Side-chain replacements in a nanobody against a YCII-related domain protein

The surface covered by this nanobody took in two helical stretches, a short loop and the exposed edge of a beta strand on a YCII-related domain-containing protein from Aeromicrobium endophyticum. All structures and binding effects here were computed, not measured, and may be mistaken.

Target sequence: MSLFMVQYAYSVGGEERQYVRPKHAGYLASLEESGALVLSGPYADGMGAVFLYRAVDREACESLVRADPFWQGGFVDEWSVREFLVGFGLPDETDRVVVPEGFVFEYPET

Starting nanobody: QVQLQESGGGLVQAGGSLRLSCAASGTLSSIDITGWYRQAPGKEREFVATIDSGGNTLYADSVKGRFTISRDNAKNTVYLQMNSLKPEDTAVYYCAVRGADPDDIGKILSYWGQGTQVTVSS

Modelled complex:
């Protein structure tokens, strides 16, 4: 399992999303419950959003994106997907970056 | 690069049915989503229904159970079957297609039709 940071840019004047927003929220809630979504939220300016997905690979992550009601409704004008390595603020031990064995002295402090 | 032609609009009494068609011509290297949107006078454009390349559909709650979106791949045409029409369905209905831009990573290209008027009298 890997983590993927996804960002959306929405259409200007996209009040069209308001009628799909409950479906979008329900979808994200189901992914959070299953562990496929670590966090998400809109930018404060309302012009985009961020999603941190947990998936086996990039293709699996993209399938989660394409099943999003906001994606299916045609509200996304630009998007990006980047594999993400957690350095701080670990949500789960399984997401921890492996520390090289040569740092035994540092292990007791972590 | 893609031309869309809507048809099938018109005047119908409440409770009636209409079938809208959206025929695509030209080239879009990857069509991902085709959908219908509507705009009534003085209102924002509203999402109605979409269908993706895999046949998955999404409907606005206001039309679910009454409207059905479908695709005929042989004719490159997407349909919106509108049943049990209500006066509040009166609007200009727009077809749109969306797909990835092969030349600009992360960009989504959108093409819109000119719209077809649907008027539902009470």
């Amino acid at each position: 399992m890997s983590l993927f940071m996804v960002q959306y840019a929405y259409s200007v004047g996209g009040e069209e999303r308001q009628y799909v927003r409950p479906k979008h929220a329900g979808y994200l809630a189901s992914l959070e419950e299953s562990g496929a979504l670590v966090l998400s939220g809109p930018y404060a300016d309302g012009m985009g959003a961020v999603f941190l997905y947990r998936a086996v690979d990039r293709e699996a992550c993209e399938s989660l994106v394409r099943a999003d009601p906001f994606w299916q409704g045609g509200f996304v004008d630009e998007w990006s997907v980047r594999e993400f390595l957690v350095g701080f603020g670990l949500p789960d031990e399984t997401d921890r970056v492996v520390v090289p064995e040569g740092f035994v002295f540092e292990y007791p402090e972590t | 690069q893609v031309q869309l032609q809507e048809s099938g609009g018109g005047l119908v009494q409440a409770g009636g049915s209409l079938r809208l068609s959206c025929a695509a011509s030209g080239t879009l290297s990857s069509i991902d989503i085709t959908g219908w949107y509507r705009q009534a006078p003085g209102k924002e454009r509203e999402f109605v229904a979409t269908i993706d390349s895999g046949g998955n559909t999404l409907y606005a709650d206001s039309v679910k159970g009454r409207f059905t979106i479908s695709r005929d791949n042989a004719k490159n045409t997407v349909y919106l079957q509108m049943n049990s029409l209500k006066p509040e369905d009166t609007a200009v209905y727009y077809c749109a297609v969306r797909g990835a831009d092969p030349d600009d990573i992360g960009k989504i290209l959108s093409y819109w039709g000119q719209g077809t008027q649907v008027t539902v009298s009470s």

Residues are numbered sequentially along each chain, not by an antibody scheme. The binder's framework and CDR2 lay against the target's helices, CDR1 reached target Trp71 and Gln72, and CDR3 ran along the loop and strand from Gly74 to Trp79. Each trial was compared with the parent sequence, meaning the best design up to that point.

1. R98L replaced a CDR3 arginine that hydrogen-bonded to the backbone of target Gly74 and Val76, rested against Gly74 and formed a salt bridge with Asp77. The variant scored far below the parent sequence and was discarded. No reliable complex was predicted. Leucine has neither a charge nor a side-chain hydrogen-bond donor, so it probably could not satisfy this patch of backbone oxygens and carboxylate.

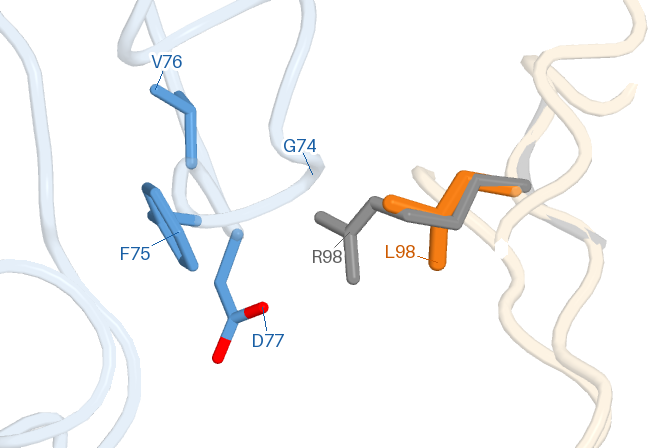
R98L laid over the parent's pose near target Gly74 to Asp77, with the old side chain in gray, the new one in orange and target residues in blue. Throughout, dashed lines are the polar contacts of just the one model drawn; the text goes by what most predictions agree on, which may be fewer bonds.

2. R98M/I108H changed the same arginine along with CDR3 Ile108, which lay against target Trp71, Asp77 and Trp79 and paired its backbone with that of Asp77. Predicted binding was greatly reduced, and the model found no convincing placement. Methionine lacks arginine's charge, while histidine put a polar ring into a largely hydrophobic contact. Either replacement could have been responsible.

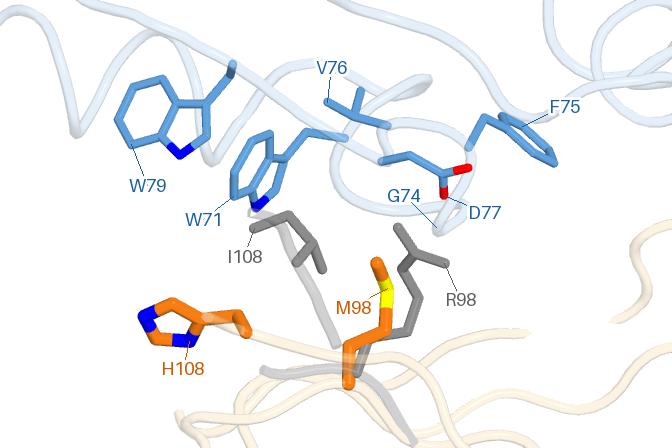
R98M/I108H laid over the parent's pose, with target Trp71, Gly74 to Asp77 and Trp79.

3. R98K/G106N combined a lysine at the arginine's position with a replacement of CDR3 Gly106, whose only contact was a main-chain hydrogen bond with target Trp79. The pair was predicted to be advantageous and became the parent sequence. Lys98 kept the contact and hydrogen bond with Gly74, although the links to Val76 and Asp77 were absent in this model, as was the salt bridge from binder Lys107 to target Glu78. Asn106 kept the main-chain bond, added a hydrogen bond to the Trp79 backbone and leaned on that residue. Retaining a positive donor while gaining contact at the strand edge may have helped, but the two effects could not be separated.

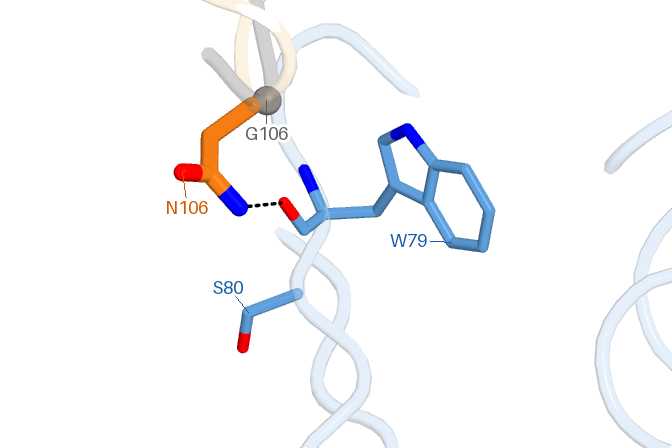
G106N beside target Trp79 and Ser80.

4. N106R exchanged the new asparagine, with its hydrogen bonds and packing at target Trp79, for a long, positive side chain. Predicted binding was essentially unchanged, so the parent sequence stayed. Arg106 held only the main-chain bond, while the backbone of binder Ile105 gained a hydrogen bond to Trp79. Asparagine's extra contacts were apparently dispensable or compensated.

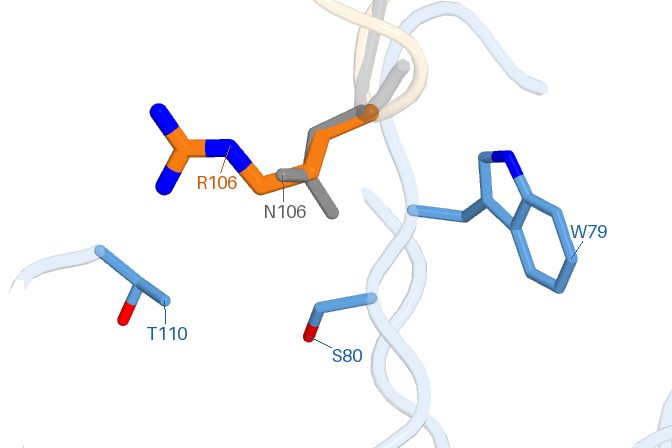
N106R with target Trp79, Ser80 and Thr110.

5. L58W enlarged a CDR2 leucine that nestled among target Lys23, Pro69 and Gln72. By the score, the variant was far inferior. It had no dependable binding pose, which suggested that the indole ring was too large for the space between the helices.

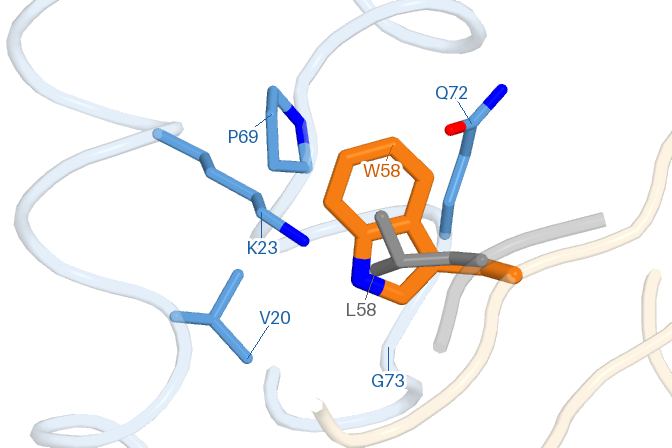
L58W among target Val20, Lys23, Pro69, Gln72 and Gly73.

6. D32E lengthened a CDR1 aspartate that, in the current parent sequence, formed a salt bridge with target Arg66 and a hydrogen bond with Trp71. Predicted binding was improved, and the replacement was carried forward. Glu32 preserved the salt bridge and packed against Trp71 instead of hydrogen-bonding to it. The extra methylene may have let the carboxylate reach Arg66 more comfortably.

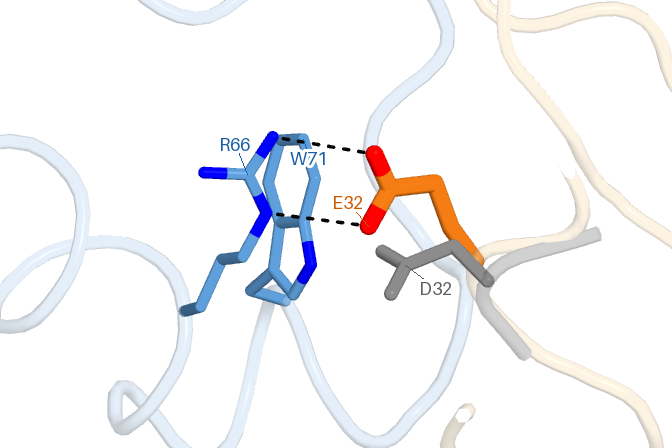
D32E with target Arg66 and Trp71.

7. L58V/S110F shortened the leucine that contacted target Lys23, Pro69 and Gln72, and put a large ring in place of CDR3 Ser110, which only grazed Asp77. The combination was predicted to be severely damaging. No trustworthy complex emerged. Valine may have left a gap, or phenylalanine may have crowded the region around Asp77, and the trial did not distinguish these possibilities.

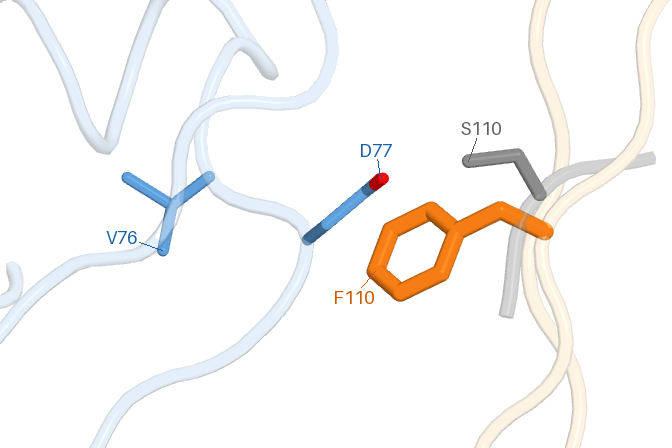
S110F laid over the parent's pose near target Val76 and Asp77.

8. K107Y put an aromatic residue in place of the CDR3 lysine lying against target Glu78. This variant scored below the parent sequence. Tyr107 still touched Glu78, but binder Glu32 lost its packing on Trp71. A positive charge probably suited this acidic strand even without a modelled salt bridge.

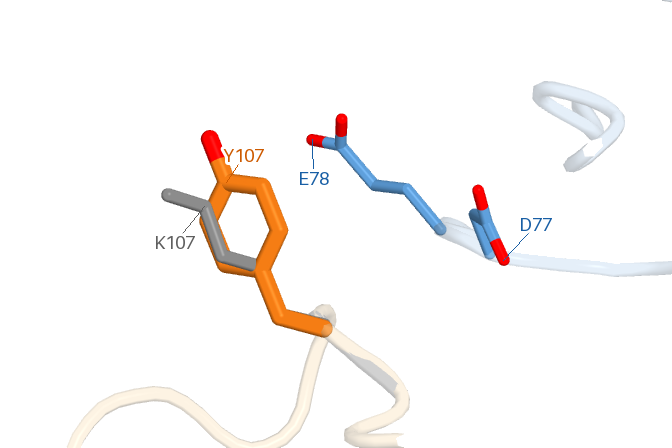
K107Y beside target Asp77 and Glu78.

9. N106D made an acid of the asparagine that shared a main-chain hydrogen bond with target Trp79 and packed against it. Predicted binding was reduced. Asp106 kept the bond and lost the packing. Arginine had lost that packing too without a penalty, so the likelier cause was a negative charge close to target Glu78.

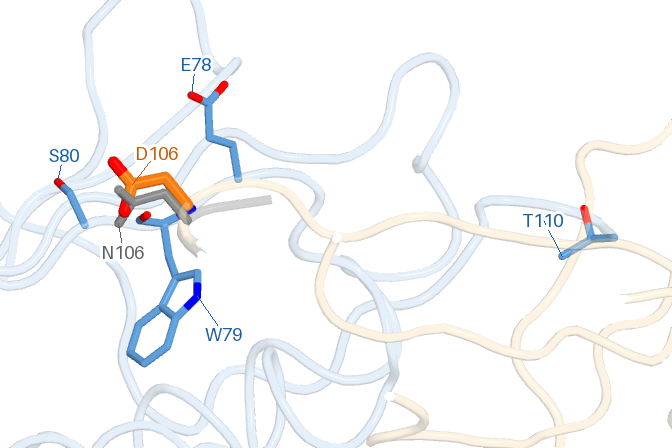
N106D with target Glu78, Trp79, Ser80 and Thr110.

10. T50K replaced a small CDR2 threonine that hydrogen-bonded to the backbone of target Gln72 and sat against Gly73. The result was far inferior to the parent sequence by the score. The nanobody could not be placed with confidence. The two proteins approached closely here, probably leaving no room for a long, charged side chain.

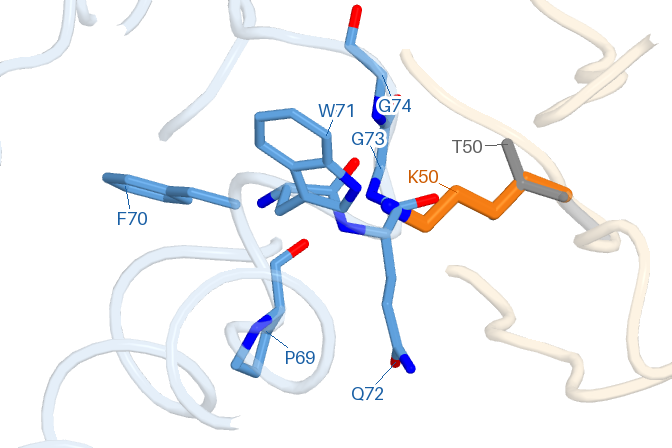
T50K laid over the parent's pose along target Pro69 to Gly74.

11. N106R was tried again, now with Glu32 present, removing the asparagine that packed and hydrogen-bonded at target Trp79. It was predicted to be tolerated, with no clear gain, and Asn106 was retained. Arginine again preserved just the main-chain bond. The position seemed to accept a neutral or positive side chain more readily than a negative one.

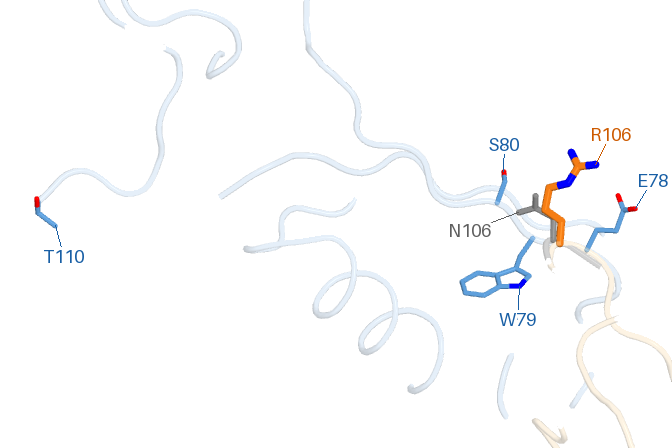
N106R on the Glu32 background, with target Glu78, Trp79, Ser80 and Thr110.

12. L58E introduced a carboxylate where leucine touched target Lys23, Pro69 and Gln72. The variant scored far below the parent sequence and lacked a credible pose. Although Lys23 might look like a salt-bridge partner, leucine was probably using the nonpolar parts of these residues, where a charge would be costly to bury.

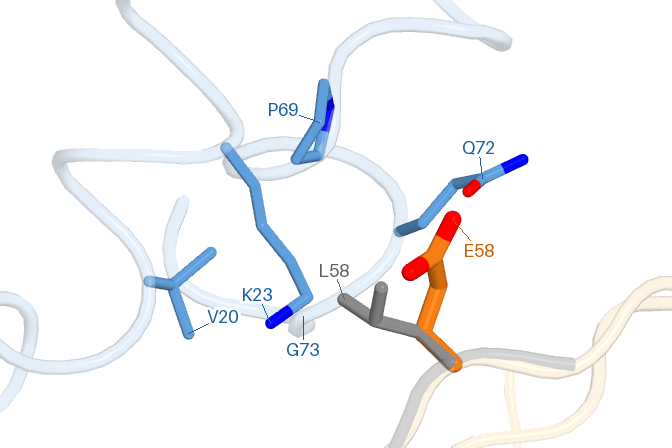
L58E laid over the parent's pose, with target Val20, Lys23, Pro69, Gln72 and Gly73.

13. L58W was repeated on the Glu32 background, again replacing the leucine set among target Lys23, Pro69 and Gln72. Predicted binding was once more sharply reduced, with no well-defined complex. The change in CDR1 had evidently done nothing to accommodate tryptophan here.

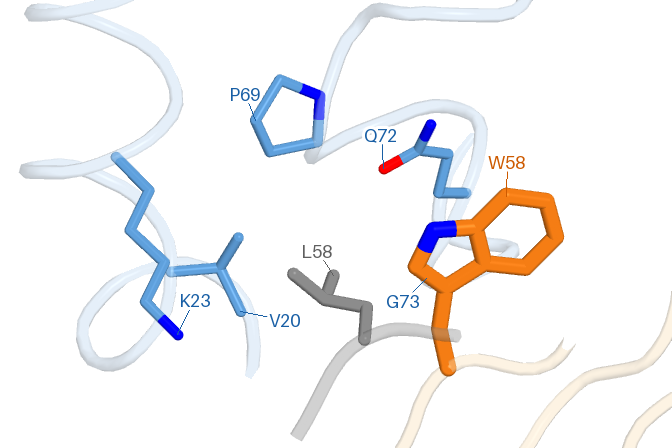
L58W on the Glu32 background, with target Val20, Lys23, Pro69, Gln72 and Gly73.

14. I108Y placed a phenol ring where isoleucine now contacted target Trp71, Val76, Asp77 and Trp79, with its main chain bonded to Asp77. The replacement was predicted to be highly damaging, and the binding pose became uncertain. A rigid ring may not have fitted beside the tryptophans without disturbing the backbone pairing.

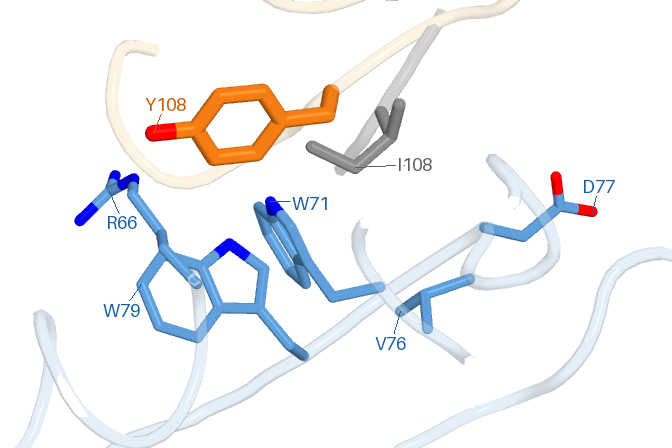
I108Y laid over the parent's pose, with target Arg66, Trp71, Val76, Asp77 and Trp79.

15. L58Y offered a different aromatic residue at the leucine's contact with target Lys23, Pro69 and Gln72. It scored far below the parent sequence, again without a reliable placement. Taken with the tryptophan and glutamate results, this suggested that the site needed both modest size and nonpolar character.

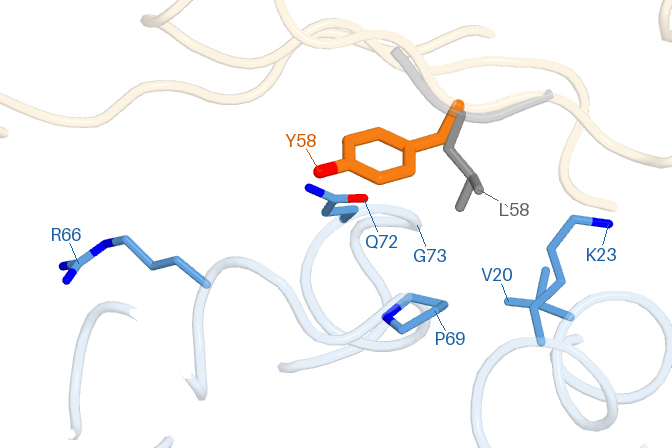
L58Y laid over the parent's pose, with target Val20, Lys23, Arg66, Pro69, Gln72 and Gly73.

16. I108M substituted an unbranched side chain for the isoleucine touching target Trp71, Val76, Asp77 and Trp79. The variant was superior by the score and became the parent sequence. Met108 kept the backbone bond to Asp77 and the packing on Trp71 and Asp77, but no longer touched Val76 or Trp79. Binder Ile33 gained contacts with Trp71 and Gly74, and the backbone of binder Tyr59 bonded to Lys23, while Glu32 and Asn106 lost their packing on Trp71 and Trp79, respectively. The local contacts did not explain the gain, though a flexible methionine may have let the whole nanobody settle better.

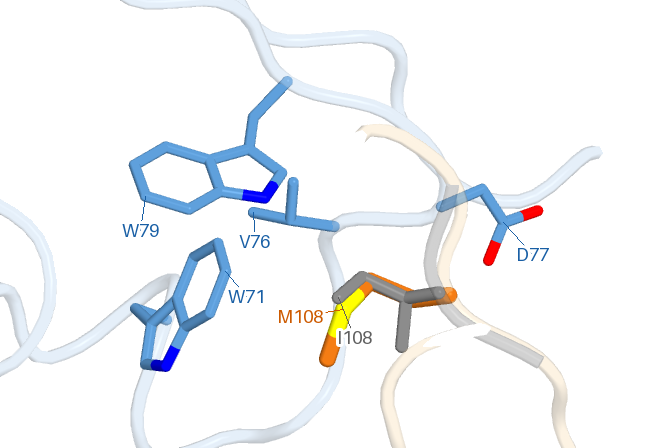
I108M with target Trp71, Val76, Asp77 and Trp79.

17. I33L/K107R changed the CDR1 isoleucine resting on target Trp71, Gln72 and Gly74, together with the lysine against Glu78. Predicted binding was reduced, and the pair was not kept. Leu33 touched only Gln72, whereas Arg107 still met Glu78. Binder Asp52 gained packing on Gln72, Asn106 traded a hydrogen bond at Trp79 for packing, and the Tyr59 bond to Lys23 disappeared. The poorer fit of leucine was a plausible cause, but neither replacement was tested alone.

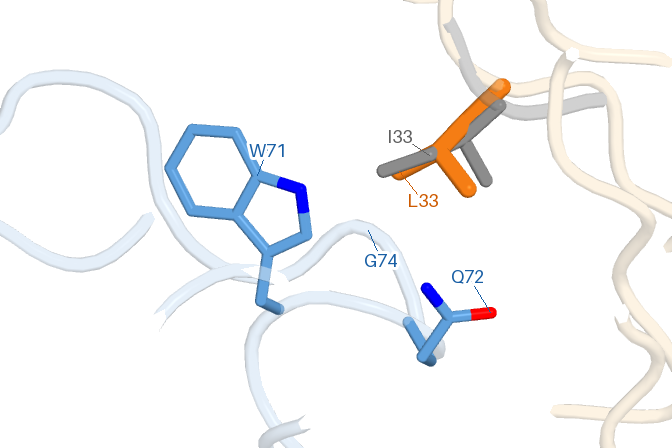
I33L with target Trp71, Gln72 and Gly74.

The best design overall was that of trial 16, carrying D32E/R98K/G106N/I108M. It scored far above the starting nanobody and had a confidently predicted interface, in which Lys98 also formed a salt bridge with target Asp77.

Final sequence: QVQLQESGGGLVQAGGSLRLSCAASGTLSSIEITGWYRQAPGKEREFVATIDSGGNTLYADSVKGRFTISRDNAKNTVYLQMNSLKPEDTAVYYCAVKGADPDDINKMLSYWGQGTQVTVSS

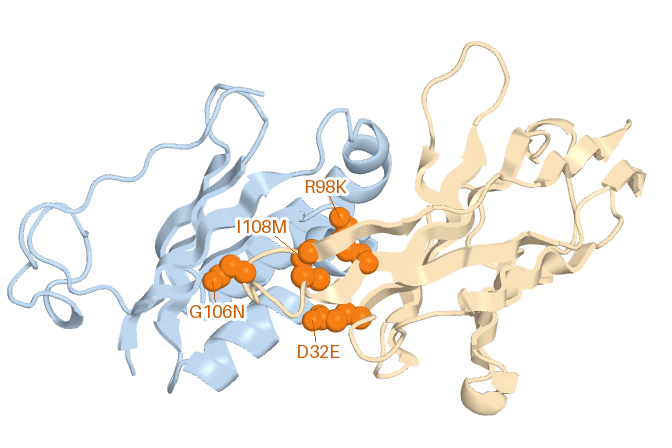
The final complex, with the target in pale blue, the binder in pale orange and the side chains that differ from the start as orange spheres.

For this target, the predictions favored a binder that paired its CDR3 backbone with Asp77 and Trp79 and placed a positive hydrogen-bond donor at position 98, facing target Gly74 and Asp77. Binder position 108 preferred an aliphatic side chain against target Trp71, with methionine ahead of isoleucine. Near the acidic strand, lysine was favored at binder position 107 and asparagine or arginine at 106. In CDR1, glutamate at 32 suited target Arg66, and isoleucine remained the best-supported choice at 33.

On the helical side, the predictions favored keeping the binder's small, polar Thr50 against target Gln72 and Gly73, and its Leu58 among Val20, Lys23, Pro69 and Gln72. Framework contacts, including binder Phe47 on target Val20, Gly73 and Phe75 and the salt bridges from Arg45 to target Glu16 and Asp61 to target Lys23, were present but never varied. The choices to avoid, by these predictions, were a nonpolar residue at binder position 98, aromatic rings at 58, 107 or 108, an acid at 58 or 106, and a long, charged side chain at 50.